User: What surface of bacterial cysteine dioxygenase does this 70-residue minibinder cover?

Target: MISELYCLQAGHMAHSAATRQLSIQDFIAELRKFQEPSFRRTDEILHFLESSPVSPESLAPYLTWNRQHYTRNLIDKTRLYELIAICWEAGQVSSVHNHRDQNCWMAVPIGRLQVENYKLIAQDVDHGTCELQVAETVEMNPSHPCAVDPSEPVHRVNNPREFNQRAVSLHVYSDPFDTCVVYSPEQHTCGVIKLHYTTEYGKATEPYTPR

Starting design: MTEDEFAKIQAEKILKHLKEDPDSLTIEEVEMYISIAESMRKRSKELEKDFEELLEELLDELEKLLKKMQ

Predicted complex (target, then binder):
């Protein structure tokens, strides 16, 4: 059969081809081949993530850790997408947030993460009020990439302290964006914030100053 | 209820949460509350003195927390 012959002829590289990890550089090279229509639907990029796990070692230049909060590390950015590594110490959690109507694909090359999904019942962003309903929580790990459901695009990502390990998620977002809506479900509040990169292309950005 | 009365109640709730359970807040939630509080100040043409003092206290506490989280 062609698949058996392909595996045998490629030696030990082909024996890991179905599960072989790509370097982040090879992953970027393949990601850049996709055209605009592929980023307007969920299935092609999701399939790419499912078939193309990234080597954890190759991510090392992009990984930064902070004791107070998770980090956002820009790896690649084009007109069509942005690719970010997010680094989570045990016990770190994101806000409940949206993605500004963009598609979001996630993989977890290192560790495990919980994703809490929410249904948005109502919002009034101008007055900072909202109503959300908890939907489902799913676990992500190296075998389980996903796409955020466009019909329920609000979620929170968590590396629970009891996991007692670091995690790294890779995020592909269609059409780069630099704001999102953040929600507090318990307080029924929401608002727009600006997003900041901790590092860009492996280099630290200017420290965020609160005033 | 006026917009200022609604905003004052909202600010009081945020400040209460911040004082009672600051560890439950993420850095983005703190940034969200700063944005909400600044928007409240900008929308009001004429702030009552106690509401202005409430917003100053809220912003001071949020900015302190944000700095600790960085």
């Amino acid at each position: 059969m062609i698949s058996e012959l392909y595996c045998l002829q490629a030696g030990h590289m082909a024996h890991s081809a179905a599960t072989r990890q790509l370097s982040i550089q090879d992953f970027i090279a393949e990601l850049r081949k996709f055209q605009e229509p592929s980023f307007r639907r969920t299935d092609e990029i999701l399939h790419f993530l499912e078939s193309s796990p990234v080597s954890p070692e190759s991510l090392a230049p992009y990984l930064t850790w902070n004791r107070q909060h998770y980090t956002r590390n820009l790896i690649d950015k084009t007109r069509l997408y942005e690719l970010i590594a997010i680094c989570w110490e045990a016990g770190q959690v994101s806000s409940v947030h949206n993605h500004r109507d963009q598609n979001c694909w996630m993989a977890v090359p290192i560790g495990r993460l919980q994703v809490e999904n929410y249904k948005l019942i109502a919002q009034d962003v101008d007055h900072g009020t909202c109503e959300l309903q908890v939907a489902e929580t799913v676990e992500m790990n190296p075998s389980h990439p996903c796409a955020v459901d466009p019909s329920e695009p609000v979620h929170r990502v968590n590396n629970p302290r009891e996991f007692n390990q670091r995690a790294v998620s890779l995020h592909v977002y269609s059409d780069p964006f630099d704001t999102c809506v953040v929600y507090s479900p318990e307080q029924h509040t929401c608002g727009v914030i600006k997003l900041h990169y901790t590092t860009e292309y492996g280099k630290a950005t200017e420290p965020y100053t609160p005033r | 209820m006026t917009e200022d009365e609604f905003a004052k109640i909202q600010a009081e709730k945020i400040l209460k949460h911040l004082k009672e359970d600051p560890d439950s807040l993420t850095i983005e939630e703190v940034e969200m509350y700063i944005s909400i509080a600044e928007s409240m100040r900008k929308r009001s043409k004429e702030l009552e003195k106690d509401f202005e003092e409430l917003l100053e206290e809220l912003l001071d506490e949020l900015e302190k927390l944000l700095k600790k989280m960085q």

Advisor: Its three helices lie across target strands that include Thr129 and Thr189 to Ile193, and reach the loops bearing Tyr70, His127 and Arg211. All structures and outcomes here are computed, and none has been measured experimentally.

User: What happens with asparagine in place of Gln10 and leucine in place of Glu28 on the binder?

Advisor: The pair is predicted to impair binding severely. Gln10, in helix 1, hydrogen bonds to the backbone of target His127 and Gly128, while Glu28, in helix 2, bonds to target Tyr70. The variant cannot be placed reliably, so neither change can be blamed alone. The starting sequence remains the working design.

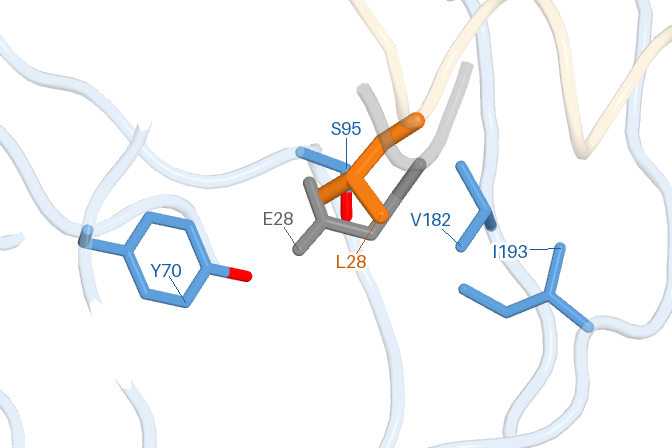
Leucine in place of Glu28, with the old side chain gray, the new one orange, and target Tyr70, Ser95, Val182 and Ile193 blue. Here and below, any dashes link polar atoms that lie close in one sampled model; some don't hold up in repeat predictions, and the text doesn't count them.

User: And valine in place of Ile27, with glycine in place of Glu28?

Advisor: Together they are predicted to be tolerated, but bring no gain and are not kept. Valine preserves the contact with target His69. Glycine gives up the bond to target Tyr70 and only grazes Ser95, Val182 and Ile193, suggesting that the glutamate is dispensable here.

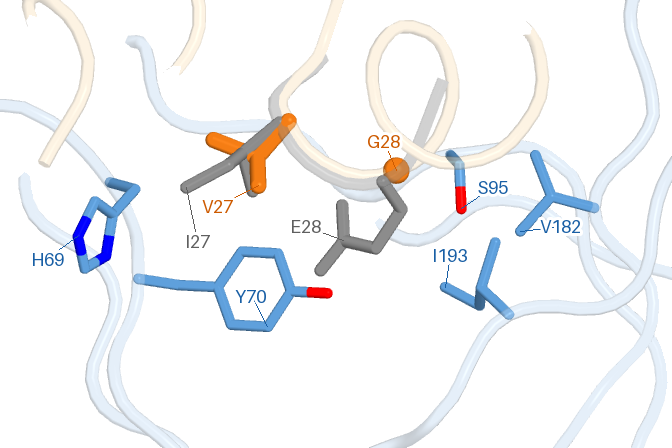
Valine in place of Ile27 and glycine in place of Glu28, near target His69, Tyr70, Ser95, Val182 and Ile193.

User: What about aspartate in place of Glu3?

Advisor: Predicted binding is about the same, and Glu3 stays. This helix 1 glutamate hydrogen bonds to target His127. Aspartate keeps the charge but, being one carbon shorter, hardly reaches that residue.

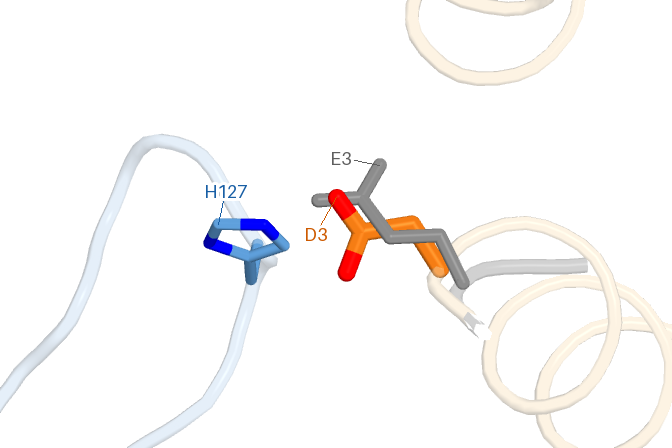
Aspartate in place of Glu3, beside target His127.

User: How does phenylalanine in place of Leu59 fare?

Advisor: It is expected to enhance affinity, and it enters the working design. The leucine, in helix 3, has no lasting target contact, whereas phenylalanine rests against target Arg211, plausibly because an aromatic face suits arginine's flat, charged end. Binder Met32 and Ile36 also gain contacts with target Thr189 and Gly128, respectively.

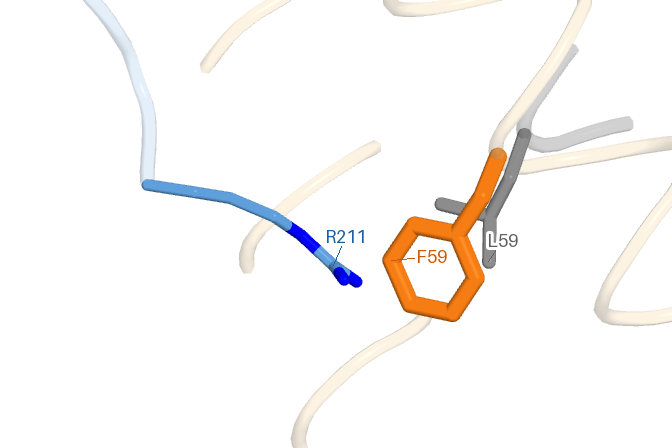
Phenylalanine in place of Leu59, beside target Arg211.

User: What does lysine in place of Glu46 do?

Advisor: This variant is predicted to bind more tightly and becomes the working design. Neither side chain at this loop position steadily touches the target, so the effect is presumably indirect. Binder Ile36 now meets target Thr189, and binder Arg43 meets target His127. However, target Arg211 loses its packing with Phe59 and its salt bridge with Glu63, so the contacts offer no clear explanation.

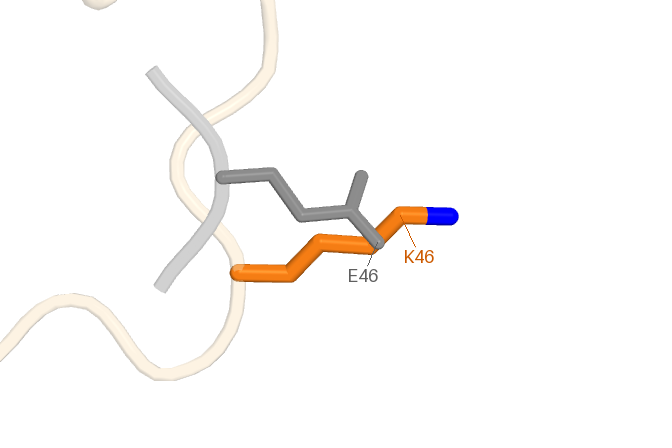
Lysine in place of Glu46, with no target residue near enough to show.

User: Suppose the next step puts leucine back in place of Phe59?

Advisor: That is expected to reduce affinity sharply, so Phe59 stays. In the working design the ring only brushes target Arg211. Leucine packs there and adds a backbone hydrogen bond, while binder Glu56 and Asp60 gain salt bridges to the same arginine. Yet binder Phe6, Met32 and Ile36 lose contacts with target His127, Thr189 and Gly128, respectively. Phenylalanine may therefore matter for how the whole binder sits.

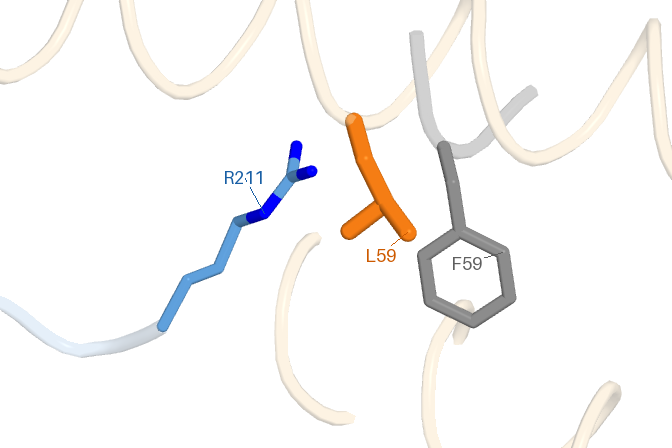
Leucine in place of Phe59, beside target Arg211.

User: And serine in place of Glu3?

Advisor: The design is predicted to bind more weakly, and the change is dropped. Glutamate both bonds to and lies against target His127, while the small, neutral serine makes no steady contact. Binder Phe6 also leaves that histidine. Since aspartate is tolerated with little contact, negative charge may be what counts.

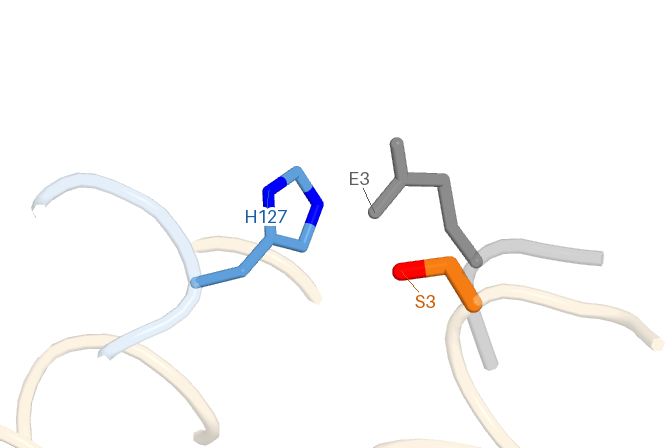
Serine in place of Glu3, with target His127.

User: What comes of tyrosine in place of Ile34?

Advisor: It is predicted to be tolerated, without a benefit that would carry it forward. The larger side chain reaches from helix 2 to lie against target Arg211, which isoleucine only skims. Meanwhile, binder Glu28 loses its packing against target Tyr70, perhaps offsetting the gain.

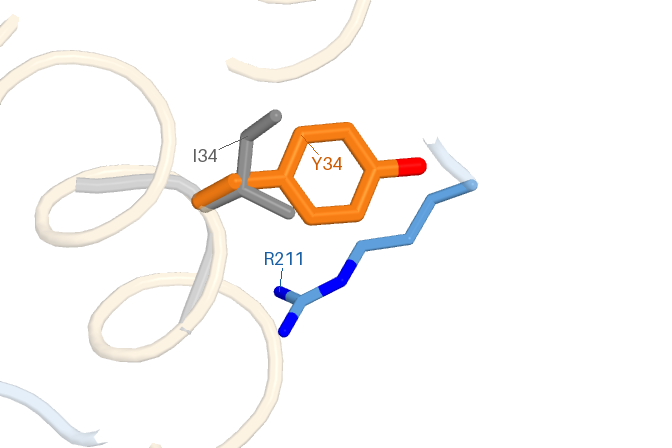
Tyrosine in place of Ile34, beside target Arg211.

User: How about alanine in place of Ser39, together with aspartate in place of Glu63?

Advisor: Expected affinity hardly moves, and neither is kept. Alanine removes a hydrogen bond from helix 2 to the backbone of target Asp126. In helix 3, aspartate forms a salt bridge with target Arg211, which glutamate scarcely contacts in the working design. The effects could cancel, or both could be small.

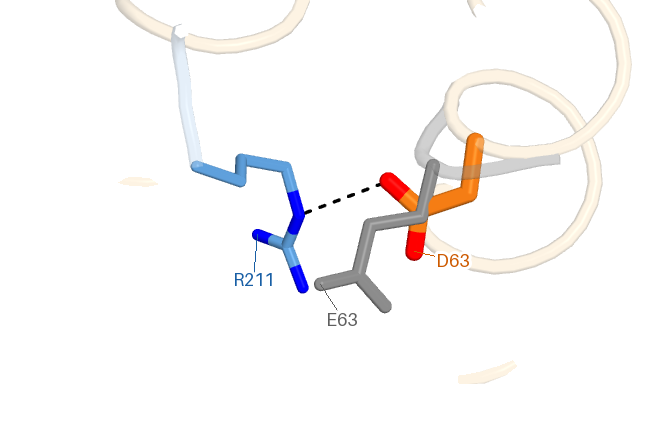
Aspartate in place of Glu63, beside target Arg211.

User: What follows from arginine in place of Glu31?

Advisor: This charge reversal is predicted to be damaging, so Glu31 remains. Arginine retains the contact with target Ile193 and adds Tyr208. Further along helix 2, though, Tyr33 and Ile36 come away from target Thr189, and Ile36 also leaves target Gly128. Fitting the longer, positive side chain may disturb the helix's packing.

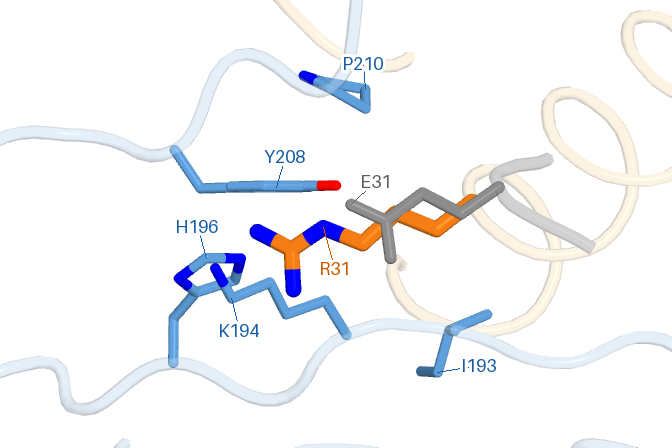
Arginine in place of Glu31, among target Ile193, Lys194, His196, Tyr208 and Pro210.

User: And arginine in place of Ser35?

Advisor: The result is expected to be a weaker binder and is set aside. Serine, in helix 2, hydrogen bonds to the backbone of target Val192. Arginine instead bonds to target Tyr208 and the backbone of Pro210, while binder Tyr33 and Ile36 lose packing around target Thr189. A small residue probably lets the helix sit close to that strand.

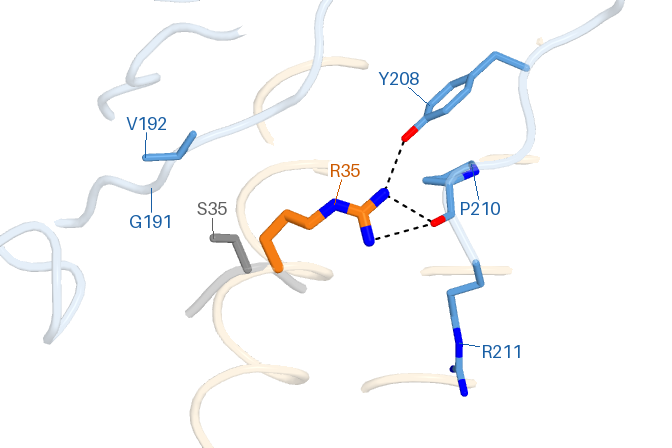
Arginine in place of Ser35, with target Gly191, Val192, Tyr208, Pro210 and Arg211.

User: What is the effect of valine in place of Gln70?

Advisor: Binding is predicted to be essentially unchanged, so glutamine stays. At the binder's C-terminus, it lightly touches target Gln68, Tyr208 and Pro210. Valine settles against Tyr208, but a hydrophobic contact at the chain's tip seems to add little.

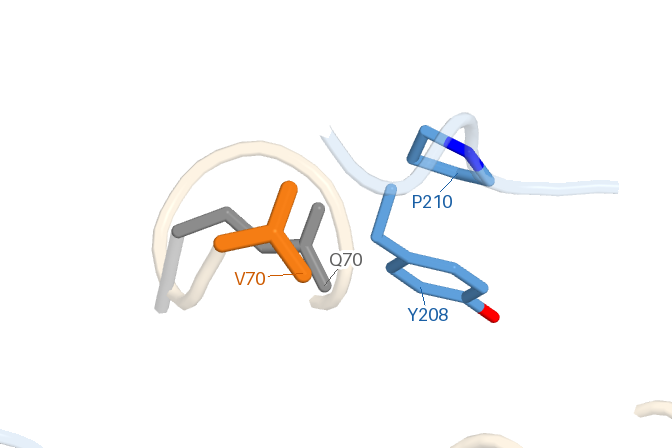
Valine in place of Gln70, near target Tyr208 and Pro210.

User: And glutamate in place of Asp23?

Advisor: This step is predicted to be neutral and leaves the working design as it is. Both residues are acidic, and neither keeps up any contact with the target from this binder loop.

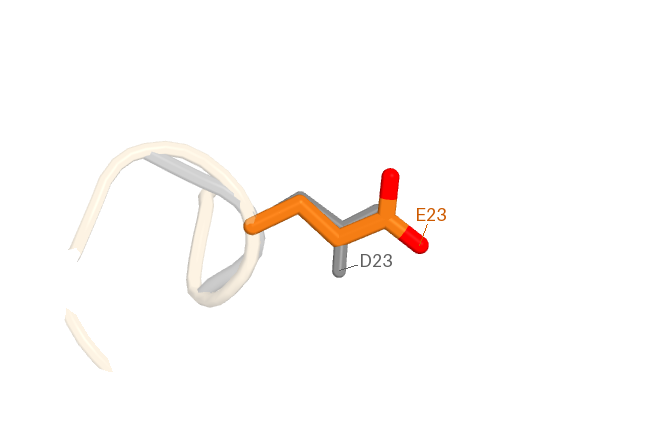
Glutamate in place of Asp23, with no target residue close enough to draw.

User: What about asparagine in place of Gln10 on its own?

Advisor: It is predicted to impair binding and is not adopted. Glutamine hydrogen bonds to the backbone of target His127, whereas the shorter amide apparently cannot span the gap. Binder Tyr33 and Ile36 also lose their hold on target Thr189. This change may account for part of the earlier loss alongside Leu28, although the working design now differs.

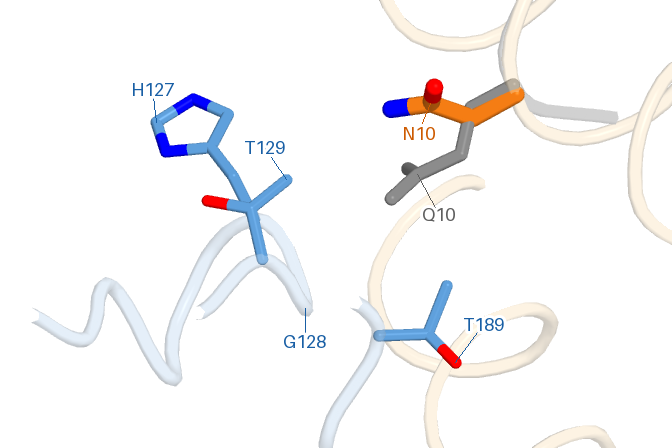
Asparagine in place of Gln10, with target His127, Gly128, Thr129 and Thr189.

User: How does histidine in place of Glu3 do?

Advisor: It is expected to reduce affinity, so glutamate is retained. Histidine still lies against target His127 but lacks the hydrogen bond, and binder Ile36 loses contact with target Thr189. Taken with serine and aspartate, this suggests a preference for an acidic side chain.

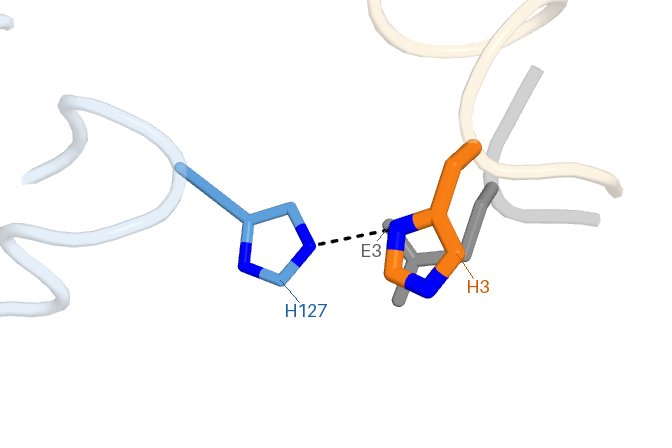
Histidine in place of Glu3, beside target His127.

User: What happens with asparagine in place of Glu29 and lysine in place of Arg41?

Advisor: This is expected to be a much stronger binder, and both helix 2 changes join the working design. Glu29 only grazes target Val182, and Arg41 holds its positive charge near target Arg211. Neither replacement has a steady target contact. Binder Lys13 and Tyr33 gain hydrogen bonds to target Gln187, while binder His17, Glu28 and Met32 lose some packing.

Relief of charge repulsion could help, as could removing an acid from beside a hydrophobic residue, but neither change is tested alone. The Lys13 bond also appears in variants predicted to be weaker, so it is unlikely to explain the gain.

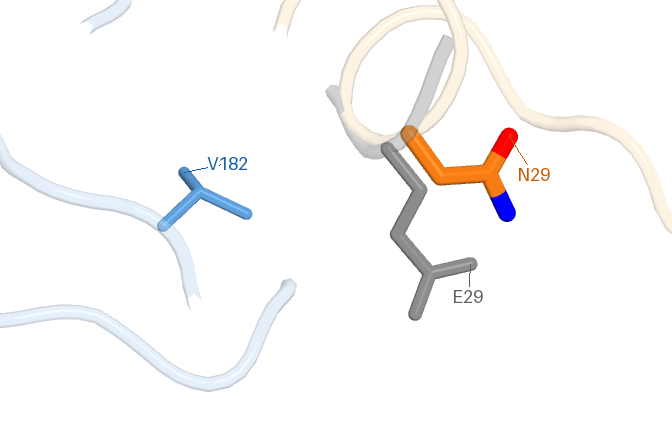
Asparagine in place of Glu29, with target Val182.

User: And alanine in place of Ser39 by itself?

Advisor: It is predicted to be tolerated, with no advantage, so serine stays. Alanine loses the hydrogen bond to the backbone of target Asp126 and only brushes that residue and Val125. The bond appears to contribute little.

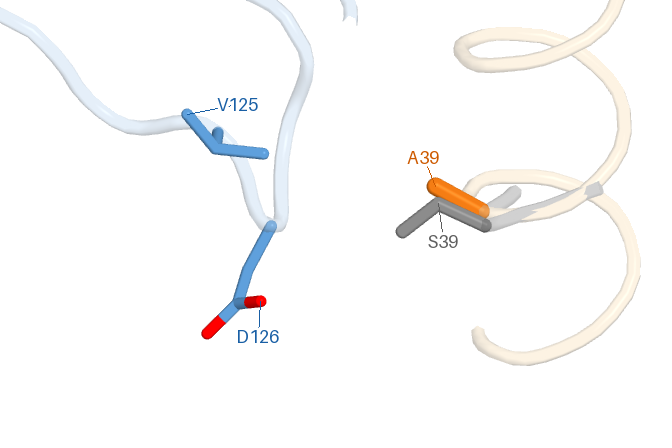
Alanine in place of Ser39, near target Val125 and Asp126.

User: Which design comes out best overall?

Advisor: The one carrying Asn29, Lys41, Lys46 and Phe59, which is predicted to bind far more tightly than the start and has a confidently modelled interface.

Final design: MTEDEFAKIQAEKILKHLKEDPDSLTIENVEMYISIAESMKKRSKKLEKDFEELLEELFDELEKLLKKMQ

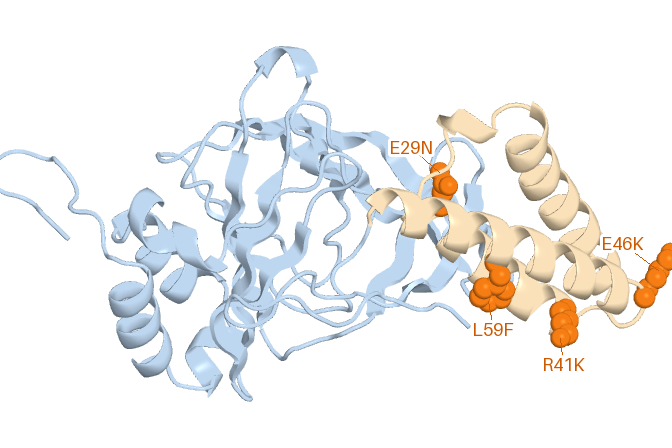
The final complex, with the target pale blue, the binder pale orange and the side chains that differ from the start as orange spheres.

User: So what does this target want from a binder?

Advisor: The predictions favor a helix 2 seated closely on the target's strands, with hydrophobic Met32 and Ile36 against target Thr189 and Cys190, a small polar Ser35 at the backbone of target Val192, and Glu31 by target Ile193 and Tyr208. In helix 1, they favor an acid at position 3 and glutamine's reach at position 10, both facing target His127. In helix 3, they favor aromatic Phe59 against target Pro210 and Arg211, with nearby binder acids pairing with that arginine. Away from direct contact, they prefer Lys46 and the combination of Asn29 with Lys41.

They argue against arginine at binder positions 31 or 35, serine or histidine at 3, asparagine at 10 and leucine at 59. Extra contacts around target Tyr208 and Arg211 appear to be a poor trade when the binder loses its packing on target Thr189.